Nanobody variants against small ribosomal subunit protein bS6

The target is small ribosomal subunit protein bS6 from Chloroflexota.

Target sequence: MNGANERQYELVYILRPQLDEAGINSFDARLCEAITAQGGHDIATELWGKRTLAYPINRQYEGYYILHRFQMPPTGTEEVERLLRYSEDVMRFLLMRRDE

Starting nanobody, numbered sequentially along the chain: QVQLVESGGGLVQAGGSLRLSCAASGRTSSIKTYGWYRQAPGKQRELVAAIYSQGSTGYGDFVKGRFTISRGNAKNTVYLQMNSLSVEDTAVYYCAAISYDVGPGDLLDEFKYDYWGQGTQVTVSS

The predicted pose of the binder on its target:
Amino acid sequence: MNGANERQYELVYILRPQLDEAGINSFDARLCEAITAQGGHDIATELWGKRTLAYPINRQYEGYYILHRFQMPPTGTEEVERLLRYSEDVMRFLLMRRDE
Amino acid sequence: QVQLVESGGGLVQAGGSLRLSCAASGRTSSIKTYGWYRQAPGKQRELVAAIYSQGSTGYGDFVKGRFTISRGNAKNTVYLQMNSLSVEDTAVYYCAAISYDVGPGDLLDEFKYDYWGQGTQVTVSS
Repeated sequence: MNGANERQYELVYILRPQLDEAGINSFDARLCEAITAQGGHDIATELWGKRTLAYPINRQYEGYYILHRFQMPPTGTEEVERLLRYSEDVMRFLLMRRDE
Repeated sequence: QVQLVESGGGLVQAGGSLRLSCAASGRTSSIKTYGWYRQAPGKQRELVAAIYSQGSTGYGDFVKGRFTISRGNAKNTVYLQMNSLSVEDTAVYYCAAISYDVGPGDLLDEFKYDYWGQGTQVTVSS
């Protein structure tokens, strides 16, 4: 119950299929650091692995899916999304928040 | 069986607003997720917004705070409030629904959606 201003988030993002394990882990570590820097905490991670895309993104037919669940003040979403939007390795992302 | 019917599309000037509605009928109590997709000519369908049965919402990154998805009081109607429209928003907008439990990654997969509306045209003139 810390912070009346915190919201629950679910983030899925898709990394380009050419990335190796070290690259995936390095990007994910940077992302988790950014979430933490914005006041995020209790980060739970699910690695869904390489999955076939329903349609190609940048001529890629596969991608690595990662899911994070975490709590964070809503003021932090812009910076988290900016990091995802400007990364060459991120093909797509969806940030879900509880809308109450 | 569930049927989805969109309304509220039309012609609007750049900078303007539209509110799209999606009316669901049939066995709607089974619906877990509603989404809005759009398809511009010559392009693939892309997720605009989704709303989970537990009230979570998500938006395509091109939305940039301009659109809001919401559910009506009866929960058989889903809205998409679209503000600050630009010509790049011109597309057919589709309401879609999922009748089983899914995670956020499944919301990005258009083939996970069981039901689709016929679409409503949104045209933004400059």

All structures and effects described here come from computation, and none has been measured experimentally.

1. Swapping G to A at position 58, in the binder's CDR2, is predicted to be deleterious. G58 only grazes target L94, L95 and M96, and with alanine there the complex cannot be modelled reliably. Glycine may be needed for a tight fit or for its backbone freedom. The starting sequence remains the baseline.

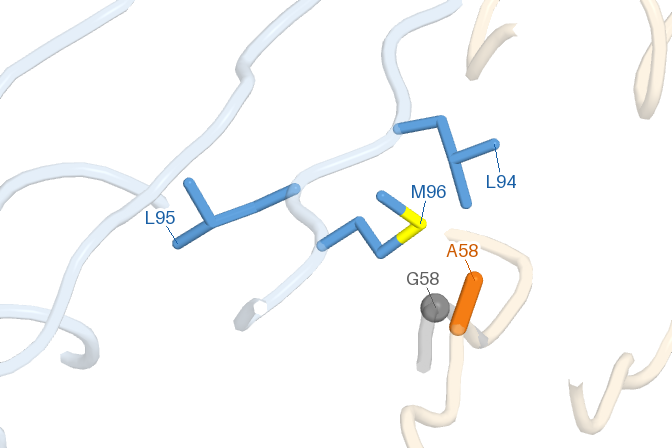
G to A at position 58, with the old side chain in gray, the new one in orange and target L94, L95 and M96 in blue. In every panel, a dashed line is a polar contact in that particular model; the text goes by what most predictions agree on, which may be fewer bonds.

2. In CDR3, P to L at position 104 is predicted to be deleterious. The proline rests against target E10, V12, L67 and M96, a largely hydrophobic patch on the strands. Leucine is hydrophobic too, yet it gives no dependable binding geometry, which suggests that a greasy side chain alone is not enough here. The swap is dropped.

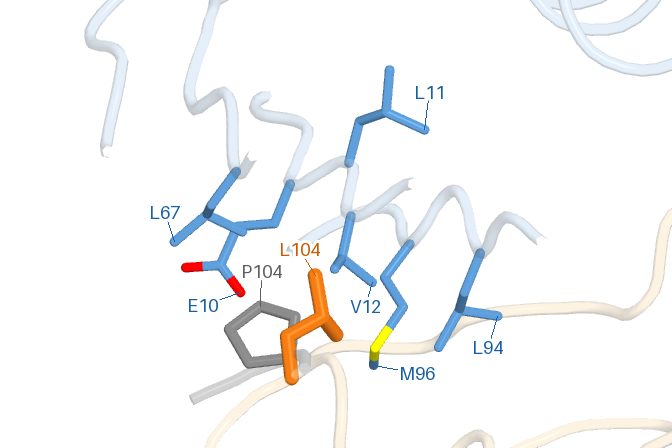
P to L at position 104, beside target E10, L11, V12, L67, L94 and M96.

3. This design changes G to N at position 105, and the predicted effect is deleterious. In the baseline, this CDR3 glycine makes faint contact with target V12 and W48. The variant's placement is too uncertain to read contacts from, though added polar bulk could disturb how the loop sits. G105 stays.

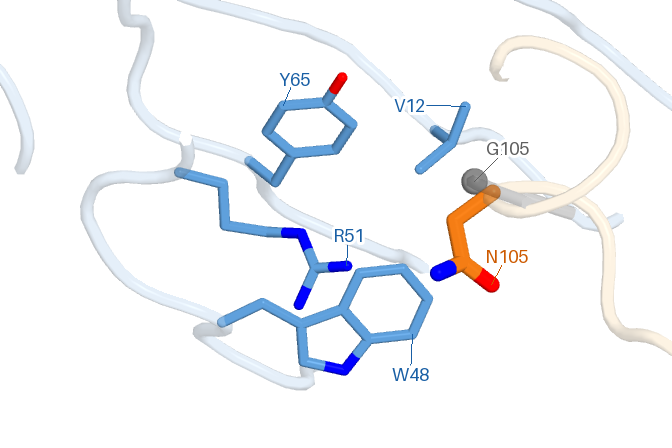
G to N at position 105, near target V12, W48, R51 and Y65.

4. G to A at position 58 together with G to I at position 103 is predicted to be deleterious. Binder G103, in CDR3, has no consistent partner on the target, and the variant has no reliable docked structure. Since A58 is already unfavorable alone, this says little about isoleucine except that it does not rescue the design. Neither swap is kept.

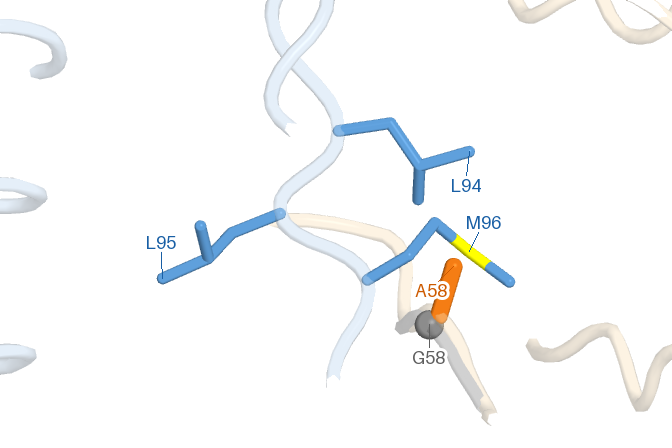
G to A at position 58, with the variant overlaid on the baseline pose beside target L94, L95 and M96.

5. Combining T to Y at position 57 with P to F at position 104 is predicted to be beneficial. F104 keeps the proline's contacts with target E10, V12, L67 and M96 and adds L11 and L94, so a broad aromatic ring may suit this patch better than proline or leucine. In CDR2, Y57 loses the threonine's backbone hydrogen bond to target R97 and only brushes R97 and D99. Elsewhere, binder K64 now meets target R85, and binder E110 meets target Y55. Neither swap can be credited alone, and both enter the new baseline.

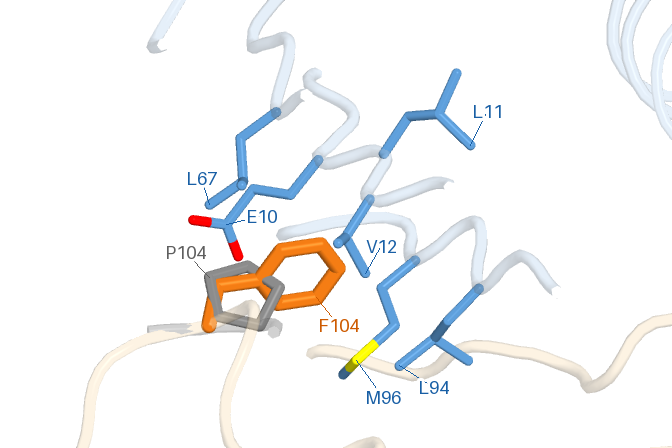
P to F at position 104, with target E10, L11, V12, L67, L94 and M96.

6. The prediction for D to E at position 106 plus L to I at position 107 is neutral. Both are conservative CDR3 swaps. Isoleucine lies against target L94 just as leucine does, while E106 gives up the marginal contact that D106 has with target W48 and R51. Little changes at the interface, and the baseline stands.

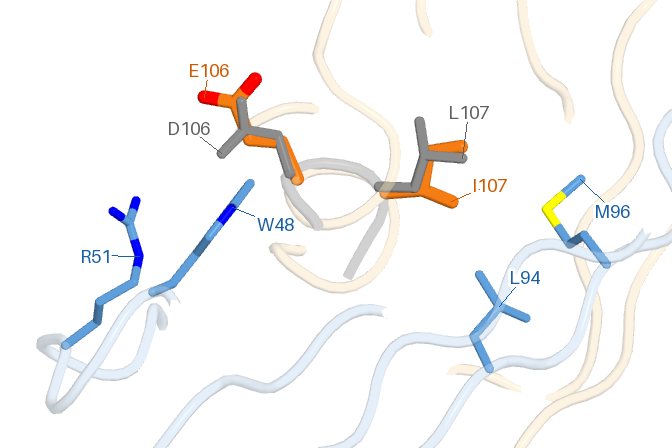
D to E at position 106 and L to I at position 107, near target W48, R51, L94 and M96.

7. E to L at position 110, also in CDR3, is predicted to be strongly deleterious. The glutamate leans on Y55 in a target loop, whereas the leucine variant cannot be placed with confidence. Leucine could in principle sit against a tyrosine ring as well, so the contacts do not explain a loss this large. E110 is retained.

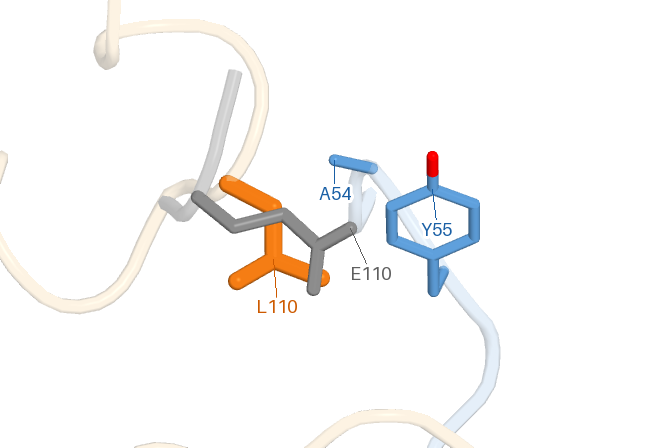
E to L at position 110, beside target A54 and Y55.

8. Changing F to D at position 111 is predicted to be neutral. The CDR3 phenylalanine contacts target A54 and Y55, and aspartate keeps only A54. Binder D106 settles against target W48, but binder K64 leaves target R85, and binder K112 comes close to the like-charged target R51. The aromatic ring appears dispensable, although the swap is not adopted at this step.

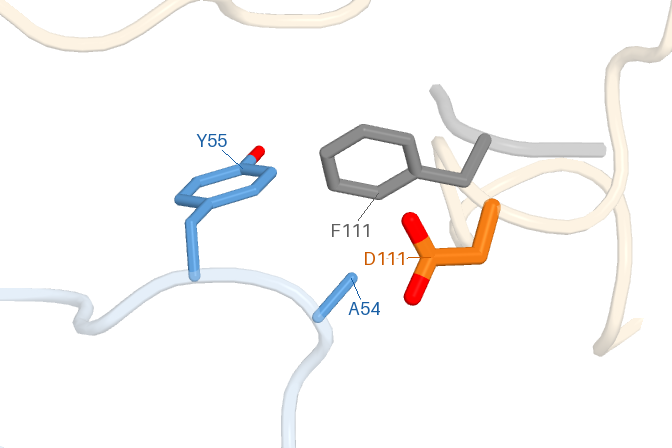
F to D at position 111, beside target A54 and Y55.

9. With G to L at position 58 and D to I at position 109, the predicted effect is strongly deleterious. In the baseline, G58 skims target M96 and the CDR3 residue D109 skims target A54. No trustworthy arrangement emerges for the variant. Crowding at position 58 would fit the alanine result, but the loss of the aspartate may also matter. Both swaps are discarded.

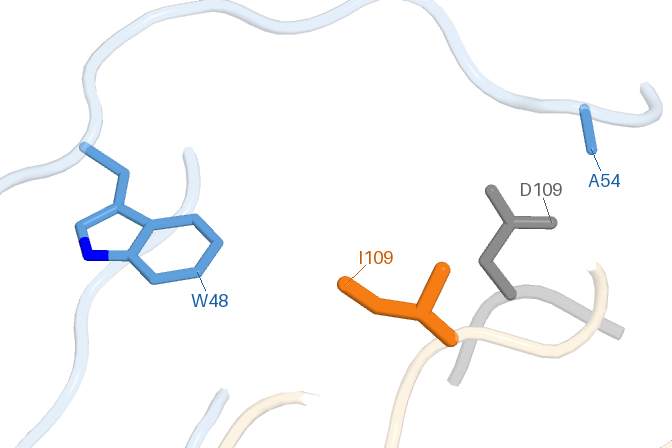
D to I at position 109, with the variant superimposed on the baseline pose near target W48 and A54.

10. Y to T at position 52, in CDR2, is predicted to be strongly beneficial. The tyrosine hydrogen bonds to target E10 and sits against M96, while threonine hardly reaches M96. The gains appear elsewhere: binder Y57 forms a hydrogen bond to target D99, and binder D106 rests on target W48. A plausible reading is that the bulky tyrosine, despite its own contacts, keeps the surrounding loops from seating well. This design becomes the baseline.

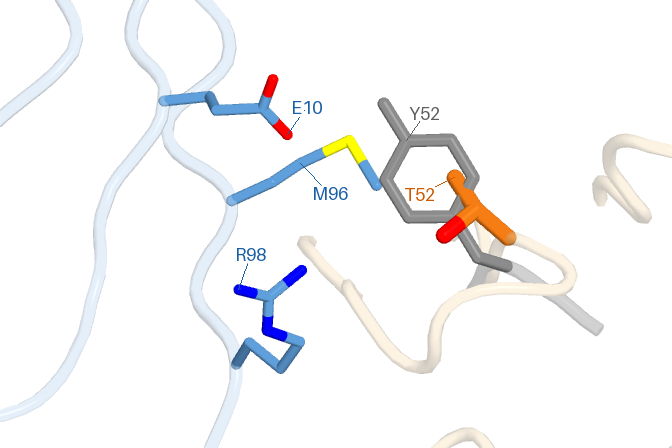
Y to T at position 52, with target E10, M96 and R98.

11. The swap of G to E at position 58 is predicted to be strongly deleterious. Glycine again lies lightly against target L94, L95 and M96, and the glutamate variant yields no convincing complex. There is probably little room beside this hydrophobic strand, and burying a charge would add to the cost. The baseline keeps G58.

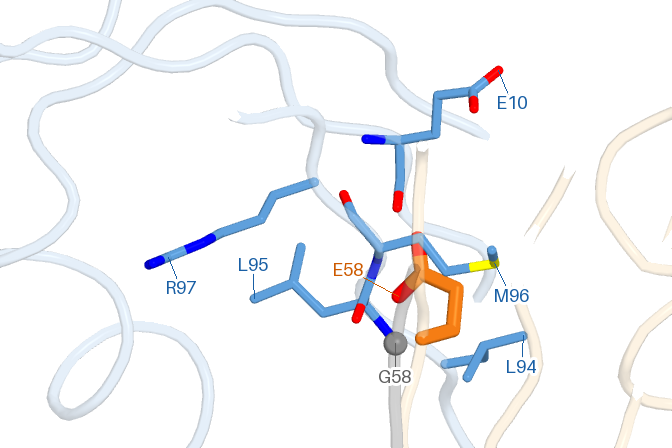
G to E at position 58, with the variant overlaid on the baseline pose near target E10, L94, L95, M96 and R97.

12. Pairing D to E at position 106 with F to D at position 111 is predicted to be beneficial. The direct partners stay the same: E106 contacts target W48 and forms a salt bridge with R51, and D111 remains on target A54. Around them, binder S56 gains target M96, binder L108 gains target I14, and binder F104 trades target L94 and M96 for R69. These swaps appeared separately in neutral designs 6 and 8, so the benefit may depend on their combination or on T52. Both are carried into the baseline.

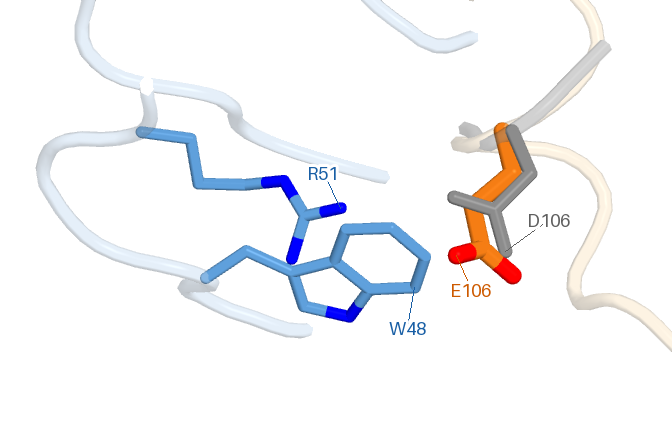
D to E at position 106, beside target W48 and R51.

13. E to F at position 110 comes out as neutral in the prediction. Phenylalanine lies against target Y55, as glutamate does. Binder L108 loses target I14 and binder D109 loses its salt bridge to target R51, perhaps offset by binder K112 no longer sitting near that arginine. A negative charge at 110 thus seems unnecessary on this baseline, which leaves the earlier leucine result unexplained. The baseline is unchanged.

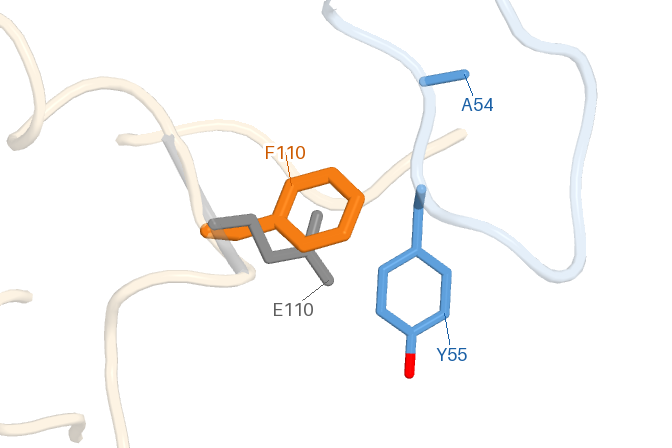
E to F at position 110, beside target A54 and Y55.

14. Together, S to Q at position 56 and L to V at position 108 are predicted to be strongly deleterious. In CDR3, L108 spans target V12, I14, R92, F93 and L94, and the shorter valine no longer reaches F93 or L94. In CDR2, Q56 exchanges the serine's contact with target M96 for a hydrogen bond to E10 and contact with R98. Binder G55 gains a backbone hydrogen bond to target D99, and binder F104 regains target M96. However, binder Y57 loses its hydrogen bond to D99, and the framework residue D61 loses its packing and salt bridge with target R85. The new contacts apparently fail to cover the losses, and both swaps are dropped.

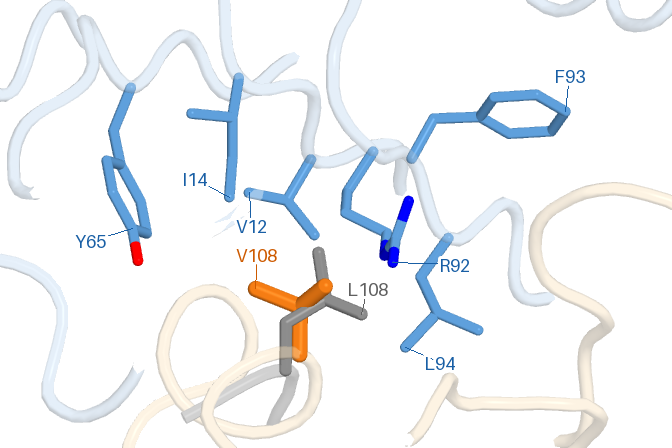
L to V at position 108, among target V12, I14, Y65, R92, F93 and L94.

15. A design with Y to D at position 57 and E to L at position 106 is predicted to be deleterious. D57 keeps the backbone hydrogen bond to target R97 but lacks the tyrosine's other hydrogen bonds and packing with R97 and D99. L106 still touches target W48 but cannot form a salt bridge with R51. The salt bridges from binder D61 to target R85 and from binder D109 to target R51 also disappear. Either swap could be responsible, and neither is kept.

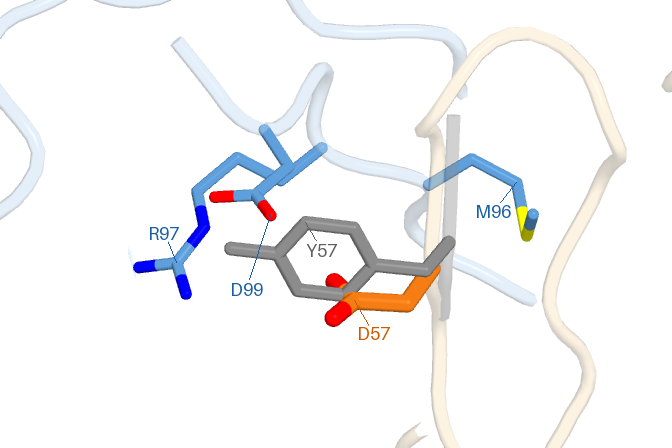
Y to D at position 57, near target M96, R97 and D99.

16. For E to A at position 106 with L to F at position 108, the prediction is strongly deleterious. Alanine holds on to target W48 without the R51 salt bridge, and phenylalanine keeps the leucine's partners except target I14. Binder D109 and D111 also stop packing against target Y65 and A54, respectively. The missing charge, an awkward fit of the ring, or both may shift CDR3. The baseline stays as it is.

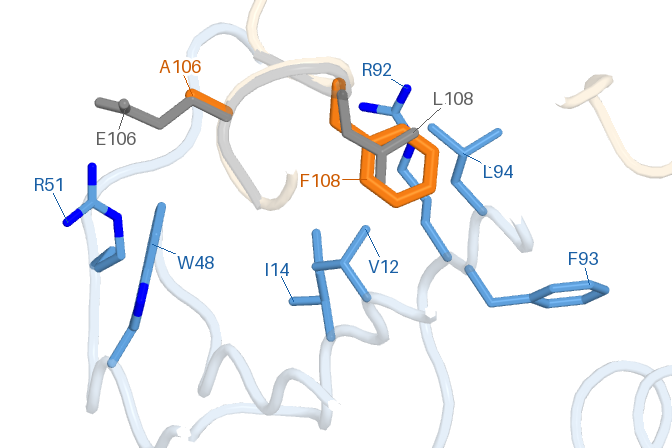
E to A at position 106 and L to F at position 108, with target V12, I14, W48, R51, R92, F93 and L94.

The best design overall is design 12, which has a confidently modelled interface and is predicted to be far better than the start. It carries Y to T at position 52, T to Y at 57, P to F at 104, D to E at 106 and F to D at 111.

Final sequence: QVQLVESGGGLVQAGGSLRLSCAASGRTSSIKTYGWYRQAPGKQRELVAAITSQGSYGYGDFVKGRFTISRGNAKNTVYLQMNSLSVEDTAVYYCAAISYDVGFGELLDEDKYDYWGQGTQVTVSS

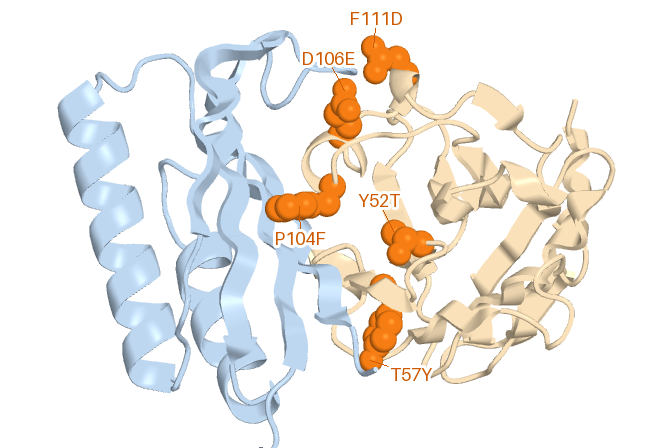
The whole final complex, with the target in pale blue, the binder in pale orange and the side chains that differ from the start as orange spheres.

Against this target, the predictions favor well-fitted hydrophobic side chains over the strands. That means an aromatic ring at binder position 104, against target E10, L11, V12, L67 and R69, and leucine at 108, against target V12, I14, R92, F93 and L94. Binder L47 also covers target L94, while binder A50, S56 and L107 gather around target M96.

Around that core, they favor polar partners: tyrosine at binder position 57 for target R97 and D99, acidic residues at 106 and 109 for target R51, and aspartate at 61 for target R85. Several of these preferences rest on paired swaps or on modelled contacts alone. The target loop at A54 and Y55 allows some variety, accepting glutamate or phenylalanine at binder position 110 and phenylalanine or aspartate at 111.

The predictions also favor keeping some binder positions small, with threonine over tyrosine at 52 and glycine at 58 and 105. They argue against adding a side chain at 58 and against leucine at 104 or 110. Less certainly, they also argue against resizing L108 or removing the negative charge at 106.